User: How does this nanobody sit on its target, the eumetazoan dynein light chain roadblock?

Target: AEIEETLKRLQSQKGVIGLIVINSEGIPVRTTMDNATTVQYASLLHSLVANARNCVRDTDPQNDLTFLRVRSKKHEIMIAPDKDYMLIVIQNPSE

Starting binder: EVQLVESGGGLVQPGGSLRLSCAASGFTGLIIGMGWFRQAPGQEREFVALIITKFGFTDYEDSAKGRFTISRDNAKNTVYLQMNSLKPEDTGVYFCAALVFSPERDDFVDYWGQGTQVTVSS

Predicted complex (target, then binder):
């Protein structure tokens, strides 16, 4: 569809390397990346988000994690949990 | 059932401004992005602006850059299109669209609103 094609253009030209959707059990349900890379990111990031959520909840039980951003030397990984799913975007660092 | 409701269209003079809004409801999956497309009579629908709503990444068609701004209110699942310096060639029906991961389809699905008329004329 037209919007999906535009999202692919955005991914390739704005420094976005990949987009992954995973379910609540950490299983990838949709990806723009190859299978090996997708599985590696999904497994590791699911664990990371679980720990981050626990930290937020242990600090304030009335709170919950809504967004996690991890910047490294080569990538920025943005993670947004949304109900039963988690949207993950991997991109080149800004600038 | 998924619904996209547009508002904010109307008649405006060249150089004027309009703000369109689009509210999404009734979905069970994950909204990946939302955007605006427009269609003039006898023309094919064309891309105007897009936002990846969770992260705020935007893209615009060339003639909209610098004049239009897409923005979001994720708490309301609503996106806005601020249109400034409007020109007669901006006239058309503006459709809201959403790219959603649908668990029922196990795939991305495009949803479309019914459109709102924007007319730019003296």
């Amino acid at each position: 569809a037209e919007i999906e094609e535009t999202l692919k253009r955005l991914q390739s030209q704005k420094g976005v390397i990949g987009l992954i959707v995973i379910n609540s059990e950490g299983i990838p349900v949709r990806t723009t990346m190859d299978n090996a890379t997708t599985v590696q990111y999904a497994s590791l990031l699911h664990s990371l988000v679980a720990n981050a959520r626990n930290c937020v909840r242990d600090t304030d039980p009335q709170n919950d994690l809504t967004f996690l951003r991890v910047r490294s030397k080569k990538h920025e990984i943005m993670i947004a949990p949304d109900k039963d799913y988690m949207l993950i975007v991997i991109q080149n660092p800004s600038e | 059932e998924v619904q996209l409701v547009e508002s904010g269209g109307g008649l405006v003079q060249p150089g004027g401004s309009l703000r369109l809004s689009c509210a999404a409801s009734g979905f069970t999956g994950l909204i990946i992005g939302m955007g605006w497309f427009r269609q003039a009579p006898g023309q094919e629908r064309e891309f105007v602006a897009l936002i990846i709503t969770k992260f705020g990444f935007t893209d615009y068609e060339d003639s909209a850059k610098g004049r239009f701004t897409i923005s979001r209110d994720n708490a309301k699942n609503t996106v806005y299109l601020q249109m400034n310096s409007l020109k007669p060639e901006d006239t058309g029906v503006y459709f809201c669209a959403a790219l959603v991961f649908s668990p029922e389809r196990d795939d991305f699905v495009d949803y479309w609103g019914q459109g709102t008329q924007v007319t730019v004329s003296s």

Model: Numbering each chain sequentially, the binder's framework, CDR2 and CDR3 cover the target's helix from Glu2 to Leu10, while all three CDRs reach the target's strands. The structures and effects on binding are a prediction model's presumably sensible guesses, not measurements.

User: What does the binder mutation Phe55Trp do?

Model: In CDR2, Phe55 nestles among the target's Phe67, Met78, Ile79, Ala80, Leu87 and Val89. Tryptophan is computed to be unfavorable. No reliable pose emerges, perhaps because this hydrophobic site cannot fit the larger ring.

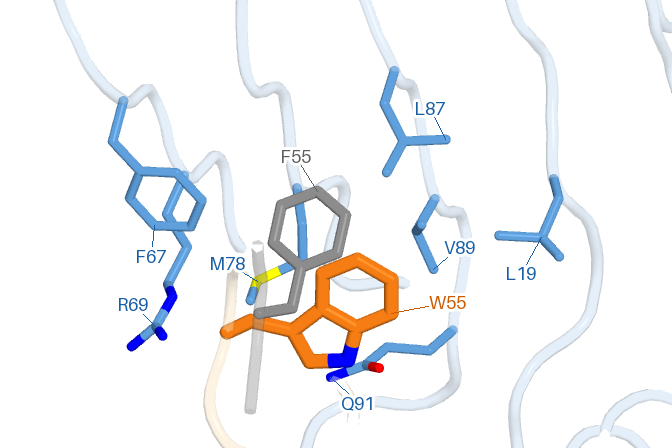
Phe55Trp near the target's Phe67, Met78 and Leu87, with the old side chain gray, the new one orange and target residues blue. Each close-up shows one of several predicted models, with close polar atoms joined by dashes; the text goes by what most predictions agree on, which may be fewer bonds.

User: And Lys54Arg, next door?

Model: Lys54 touches the target's Ala80 and Leu87 and forms a salt bridge with its Asp82. The mutation is computed to be neutral. Arginine loses Leu87 but keeps Ala80 and the bridge, which probably suffices.

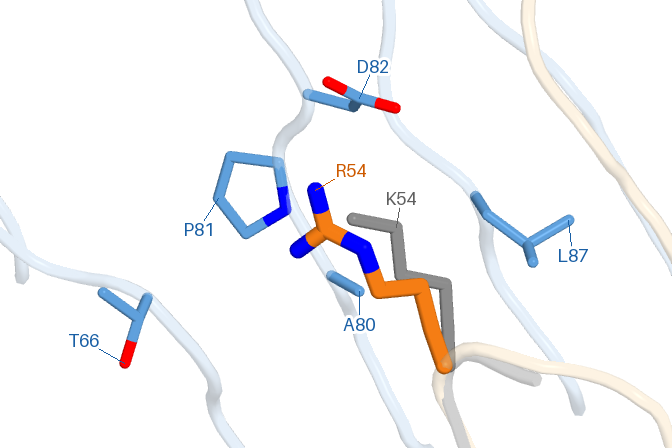
Lys54Arg beside the target's Ala80, Asp82 and Leu87.

User: What about Asp107Tyr in CDR3?

Model: Asp107 pairs with the target's Arg30. This design is computed to be unfavorable, and its placement is uncertain. Uncharged tyrosine presumably cannot replace the salt bridge.

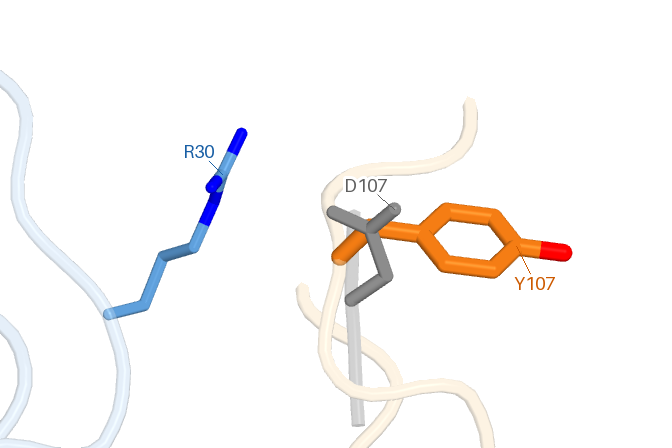
Asp107Tyr with the target's Arg30.

User: How does Leu50Arg fare?

Model: Leu50, in CDR2, rests against Leu7 of the target's helix. Arginine here is computed to be unfavorable. The binder finds no convincing position, possibly because burying a charge against leucine is costly.

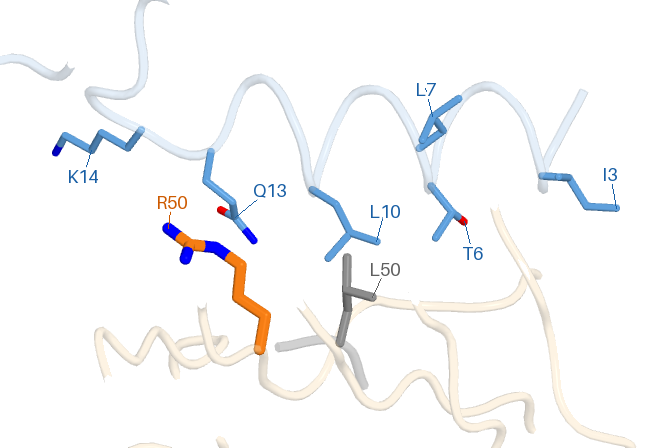
Leu50Arg near the target's Thr6, Leu7 and Leu10.

User: What happens with Phe101Trp?

Model: Phe101, in CDR3, lies against the target's Val29, Arg30 and Tyr85. The computed effect is neutral. Tryptophan keeps those partners, suggesting room for either ring, and binder Asp110 gains a hydrogen bond to the backbone of target Ala1.

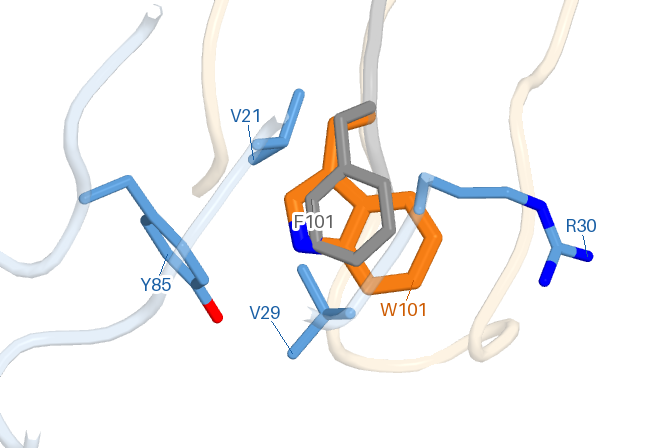
Phe101Trp among the target's Val29, Arg30 and Tyr85.

User: And Pro103Leu?

Model: This CDR3 proline touches the target's Tyr85. Its replacement is computed to be unfavorable, leaving no trustworthy pose. Proline's rigidity may help, or leucine may simply suit the spot poorly.

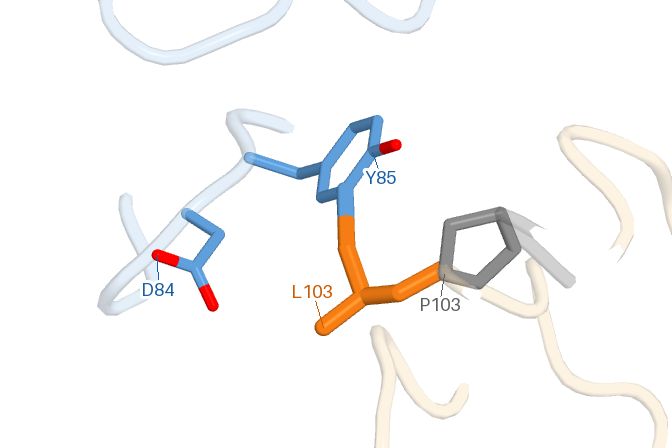
Pro103Leu beside the target's Asp84 and Tyr85.

User: What does Lys54Thr do?

Model: The parent sequence, meaning the best so far, still has Lys54 against the target's Ala80, Asp82 and Leu87. Threonine is computed to be unfavorable, with no dependable arrangement. Since arginine is tolerated, length or positive charge probably matters.

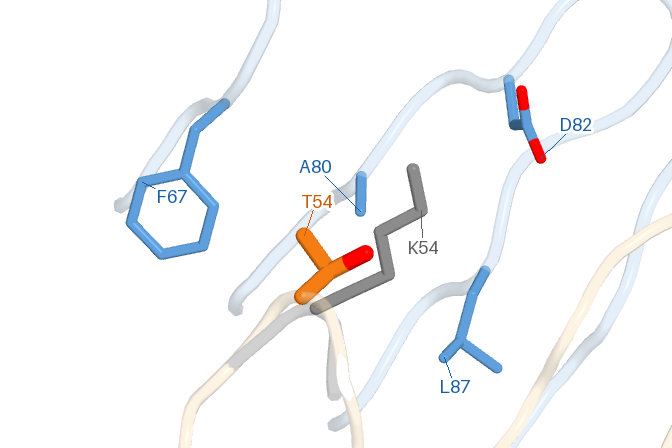
Lys54Thr near the target's Ala80, Asp82 and Leu87.

User: How about Asp110Met?

Model: Asp110, in CDR3, meets the target's Ala1 and Ile3. This design is computed to be level with the parent sequence. Methionine touches target Ile3 and Thr6, and other helix contacts are reshuffled, with gains apparently offsetting losses.

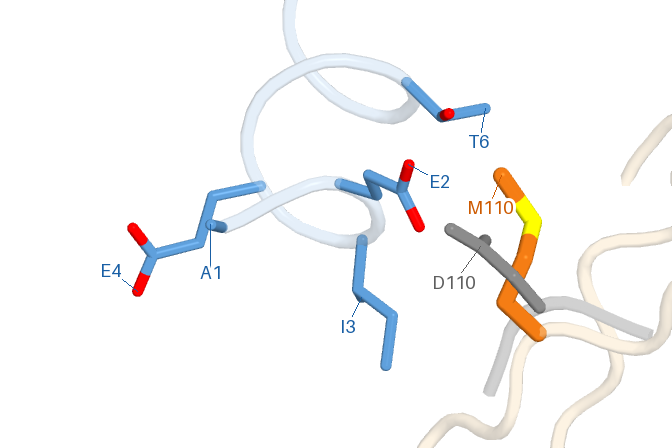
Asp110Met with the target's Ala1, Ile3 and Thr6.

User: And Phe108Asp, in the same loop?

Model: Phe108 leans on the target's Arg30. The swap is computed to be neutral. Aspartate forms a salt bridge with that arginine but approaches the target's Glu4, so attraction and repulsion may cancel.

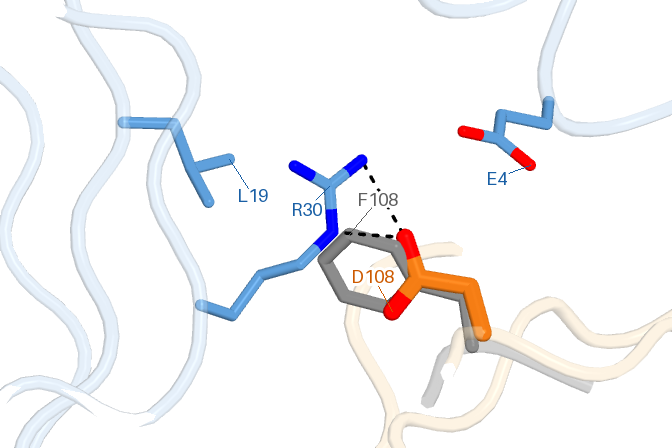
Phe108Asp near the target's Glu4 and Arg30.

User: What about Phe101Asp?

Model: Phe101 still covers the target's Val29, Arg30 and Tyr85. Aspartate is computed to be unfavorable, and the complex is too uncertain to interpret. With tryptophan tolerated, the position seems to need a broad nonpolar surface.

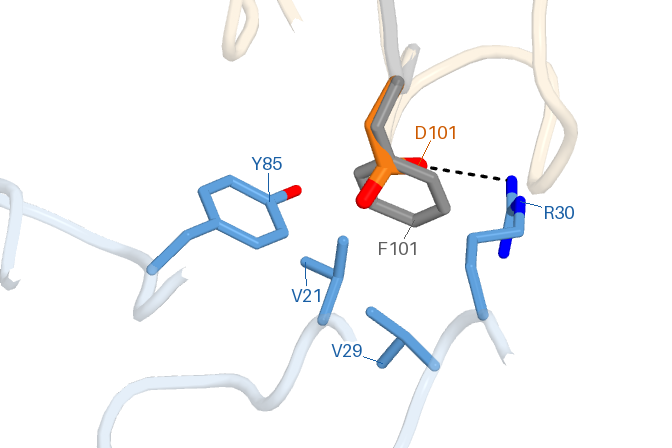
Phe101Asp among the target's Val29, Arg30 and Tyr85.

User: What does Leu30Arg do in CDR1?

Model: Binder Leu30 contacts the target's Val21, Asp82, Tyr85 and Leu87. The mutation is computed to be favorable and enters the parent sequence. Arginine forms a salt bridge with target Asp84, and this acidic edge plausibly prefers a polar residue. The pose also shifts: binder Ile32 reaches target Tyr85, binder Phe47 moves from target Thr6 to Arg9, and the backbone of binder Thr58 hydrogen-bonds to target Gln13. Some packing on the target's Ile3 and Leu7 is lost.

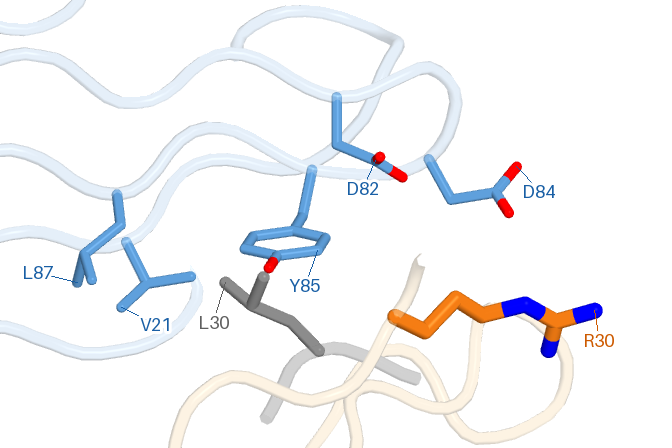
Leu30Arg beside the target's Asp82, Asp84 and Tyr85.

User: How does Pro103Lys fare on that parent?

Model: Pro103 now touches the target's Asp84. Lysine is computed to be neutral. It keeps that contact without forming a salt bridge, so proline's ring appears dispensable, at least in this pose.

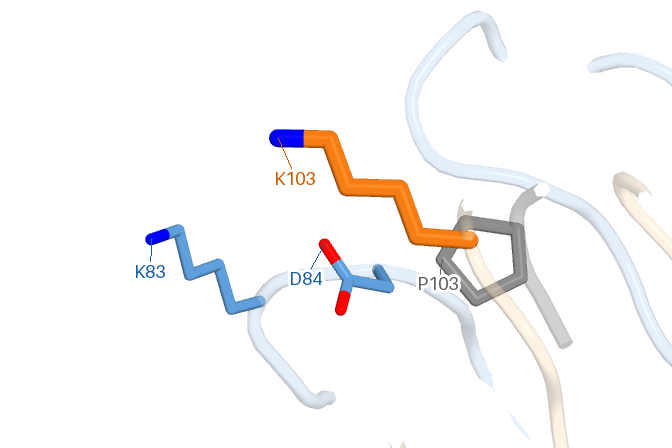
Pro103Lys near the target's Lys83 and Asp84.

User: And Arg30Ser in the binder?

Model: Binder Arg30 pairs with target Asp84. The computed result is essentially unchanged, and arginine stays. Serine hydrogen-bonds to the target's Asp82 and touches its Tyr85, suggesting that polarity matters more here than that particular salt bridge.

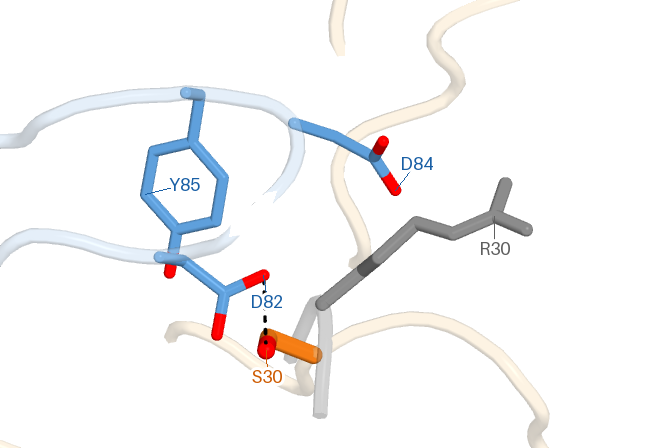
Arg30Ser with the target's Asp82, Asp84 and Tyr85.

User: What happens with Gly29Ser?

Model: Gly29, in CDR1, only grazes the target's Asp82 and Tyr85. Serine is computed to be favorable and is carried forward. Its backbone hydrogen-bonds to target Tyr85, perhaps because a residue less flexible than glycine steadies the loop.

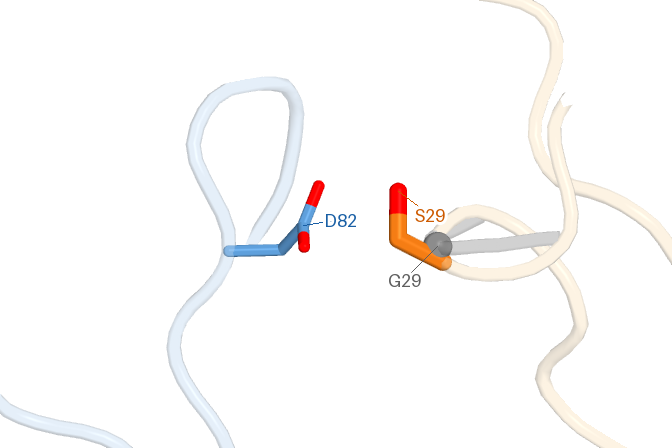
Gly29Ser beside the target's Asp82.

User: How about Ile52Phe?

Model: Ile52, in CDR2, sits against the target's Leu10. This design is computed to be favorable and becomes the parent sequence. The ring spans target Thr6, Arg9 and Leu10. That wider coverage of the helix likely outweighs losing binder Thr58's bond to target Gln13 and binder Phe108's contact with target Arg30.

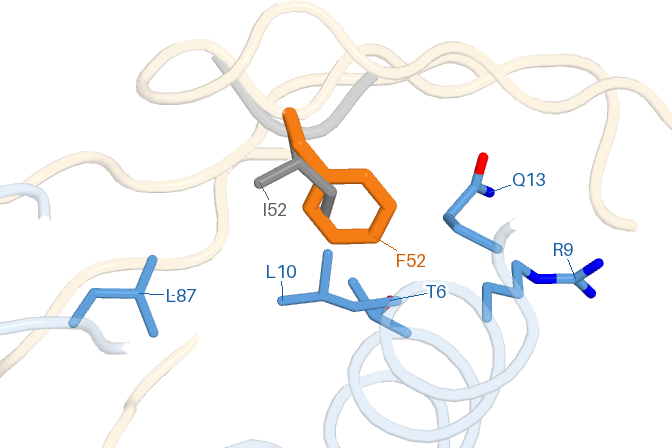
Ile52Phe with the target's Thr6, Arg9 and Leu10.

User: And Phe57Ile?

Model: Phe57, in CDR2, reaches the target's Leu10, Gln13 and Met78. Isoleucine is computed to be unfavorable. It retains only Gln13, and binder Ser29 loses a hydrogen bond to target Asp82. The smaller side chain probably cannot span helix and strand.

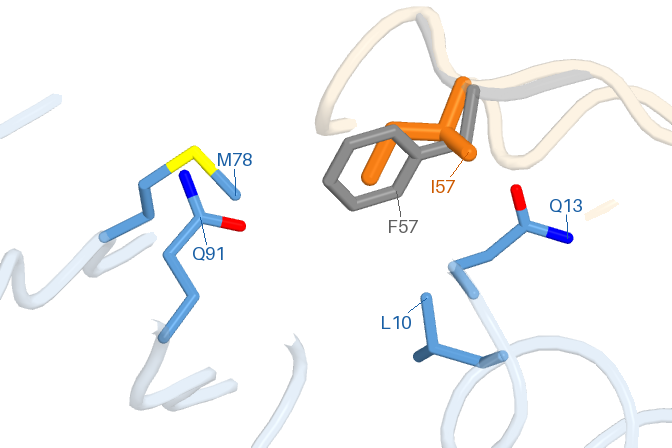
Phe57Ile near the target's Leu10, Gln13 and Met78.

User: What does Asp110Tyr do?

Model: Asp110 now touches the target's Ile3. Tyrosine is computed to be neutral and is not kept. It contacts target Glu2, Ile3 and Thr6, hydrogen-bonding to the last, while binder Leu50 loses target Arg9. The contacts do not clearly explain the lack of gain.

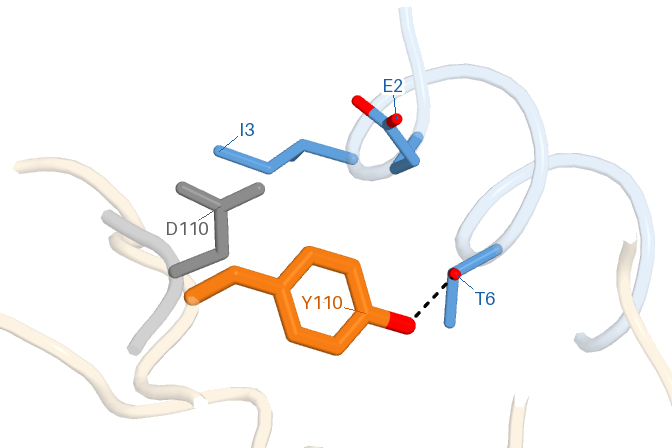
Asp110Tyr beside the target's Glu2, Ile3 and Thr6.

User: Which design ranks highest, and what does this target want?

Model: The best combines Gly29Ser, Leu30Arg and Ile52Phe, and is computed to be far more favorable than the start, with a confidently predicted interface.

Final binder: EVQLVESGGGLVQPGGSLRLSCAASGFTSRIIGMGWFRQAPGQEREFVALIFTKFGFTDYEDSAKGRFTISRDNAKNTVYLQMNSLKPEDTGVYFCAALVFSPERDDFVDYWGQGTQVTVSS

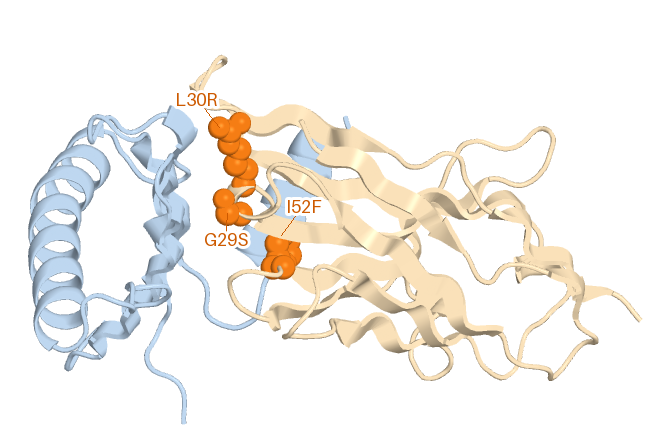
The final complex, with the target pale blue, the binder pale orange and side chains that differ from the start as orange spheres.

The predictions favor an aromatic CDR2: Phe52 along the target's helix, Phe57 between its Leu10 and Met78, and Phe55 in the hydrophobic site around its Phe67 and Leu87. Size appears to matter, arguing against tryptophan at binder position 55 and isoleucine at 52 or 57.

Near the target's acidic Asp82 and Asp84, they favor binder Ser29, a polar residue such as arginine or serine at 30, and a long, positive side chain at 54. In the final model, Lys54 touches target Ala80 and hydrogen-bonds to target Tyr85, so its value may go beyond the initial salt bridge.

In CDR3, designs made from the starting sequence favor an aromatic ring at 101 and Asp107 opposite the target's Arg30. Binder positions 108 and 110 accept the replacements tried without predicted gain. The predictions advise against arginine at 50, threonine at 54, aspartate at 101, leucine at 103 and tyrosine at 107.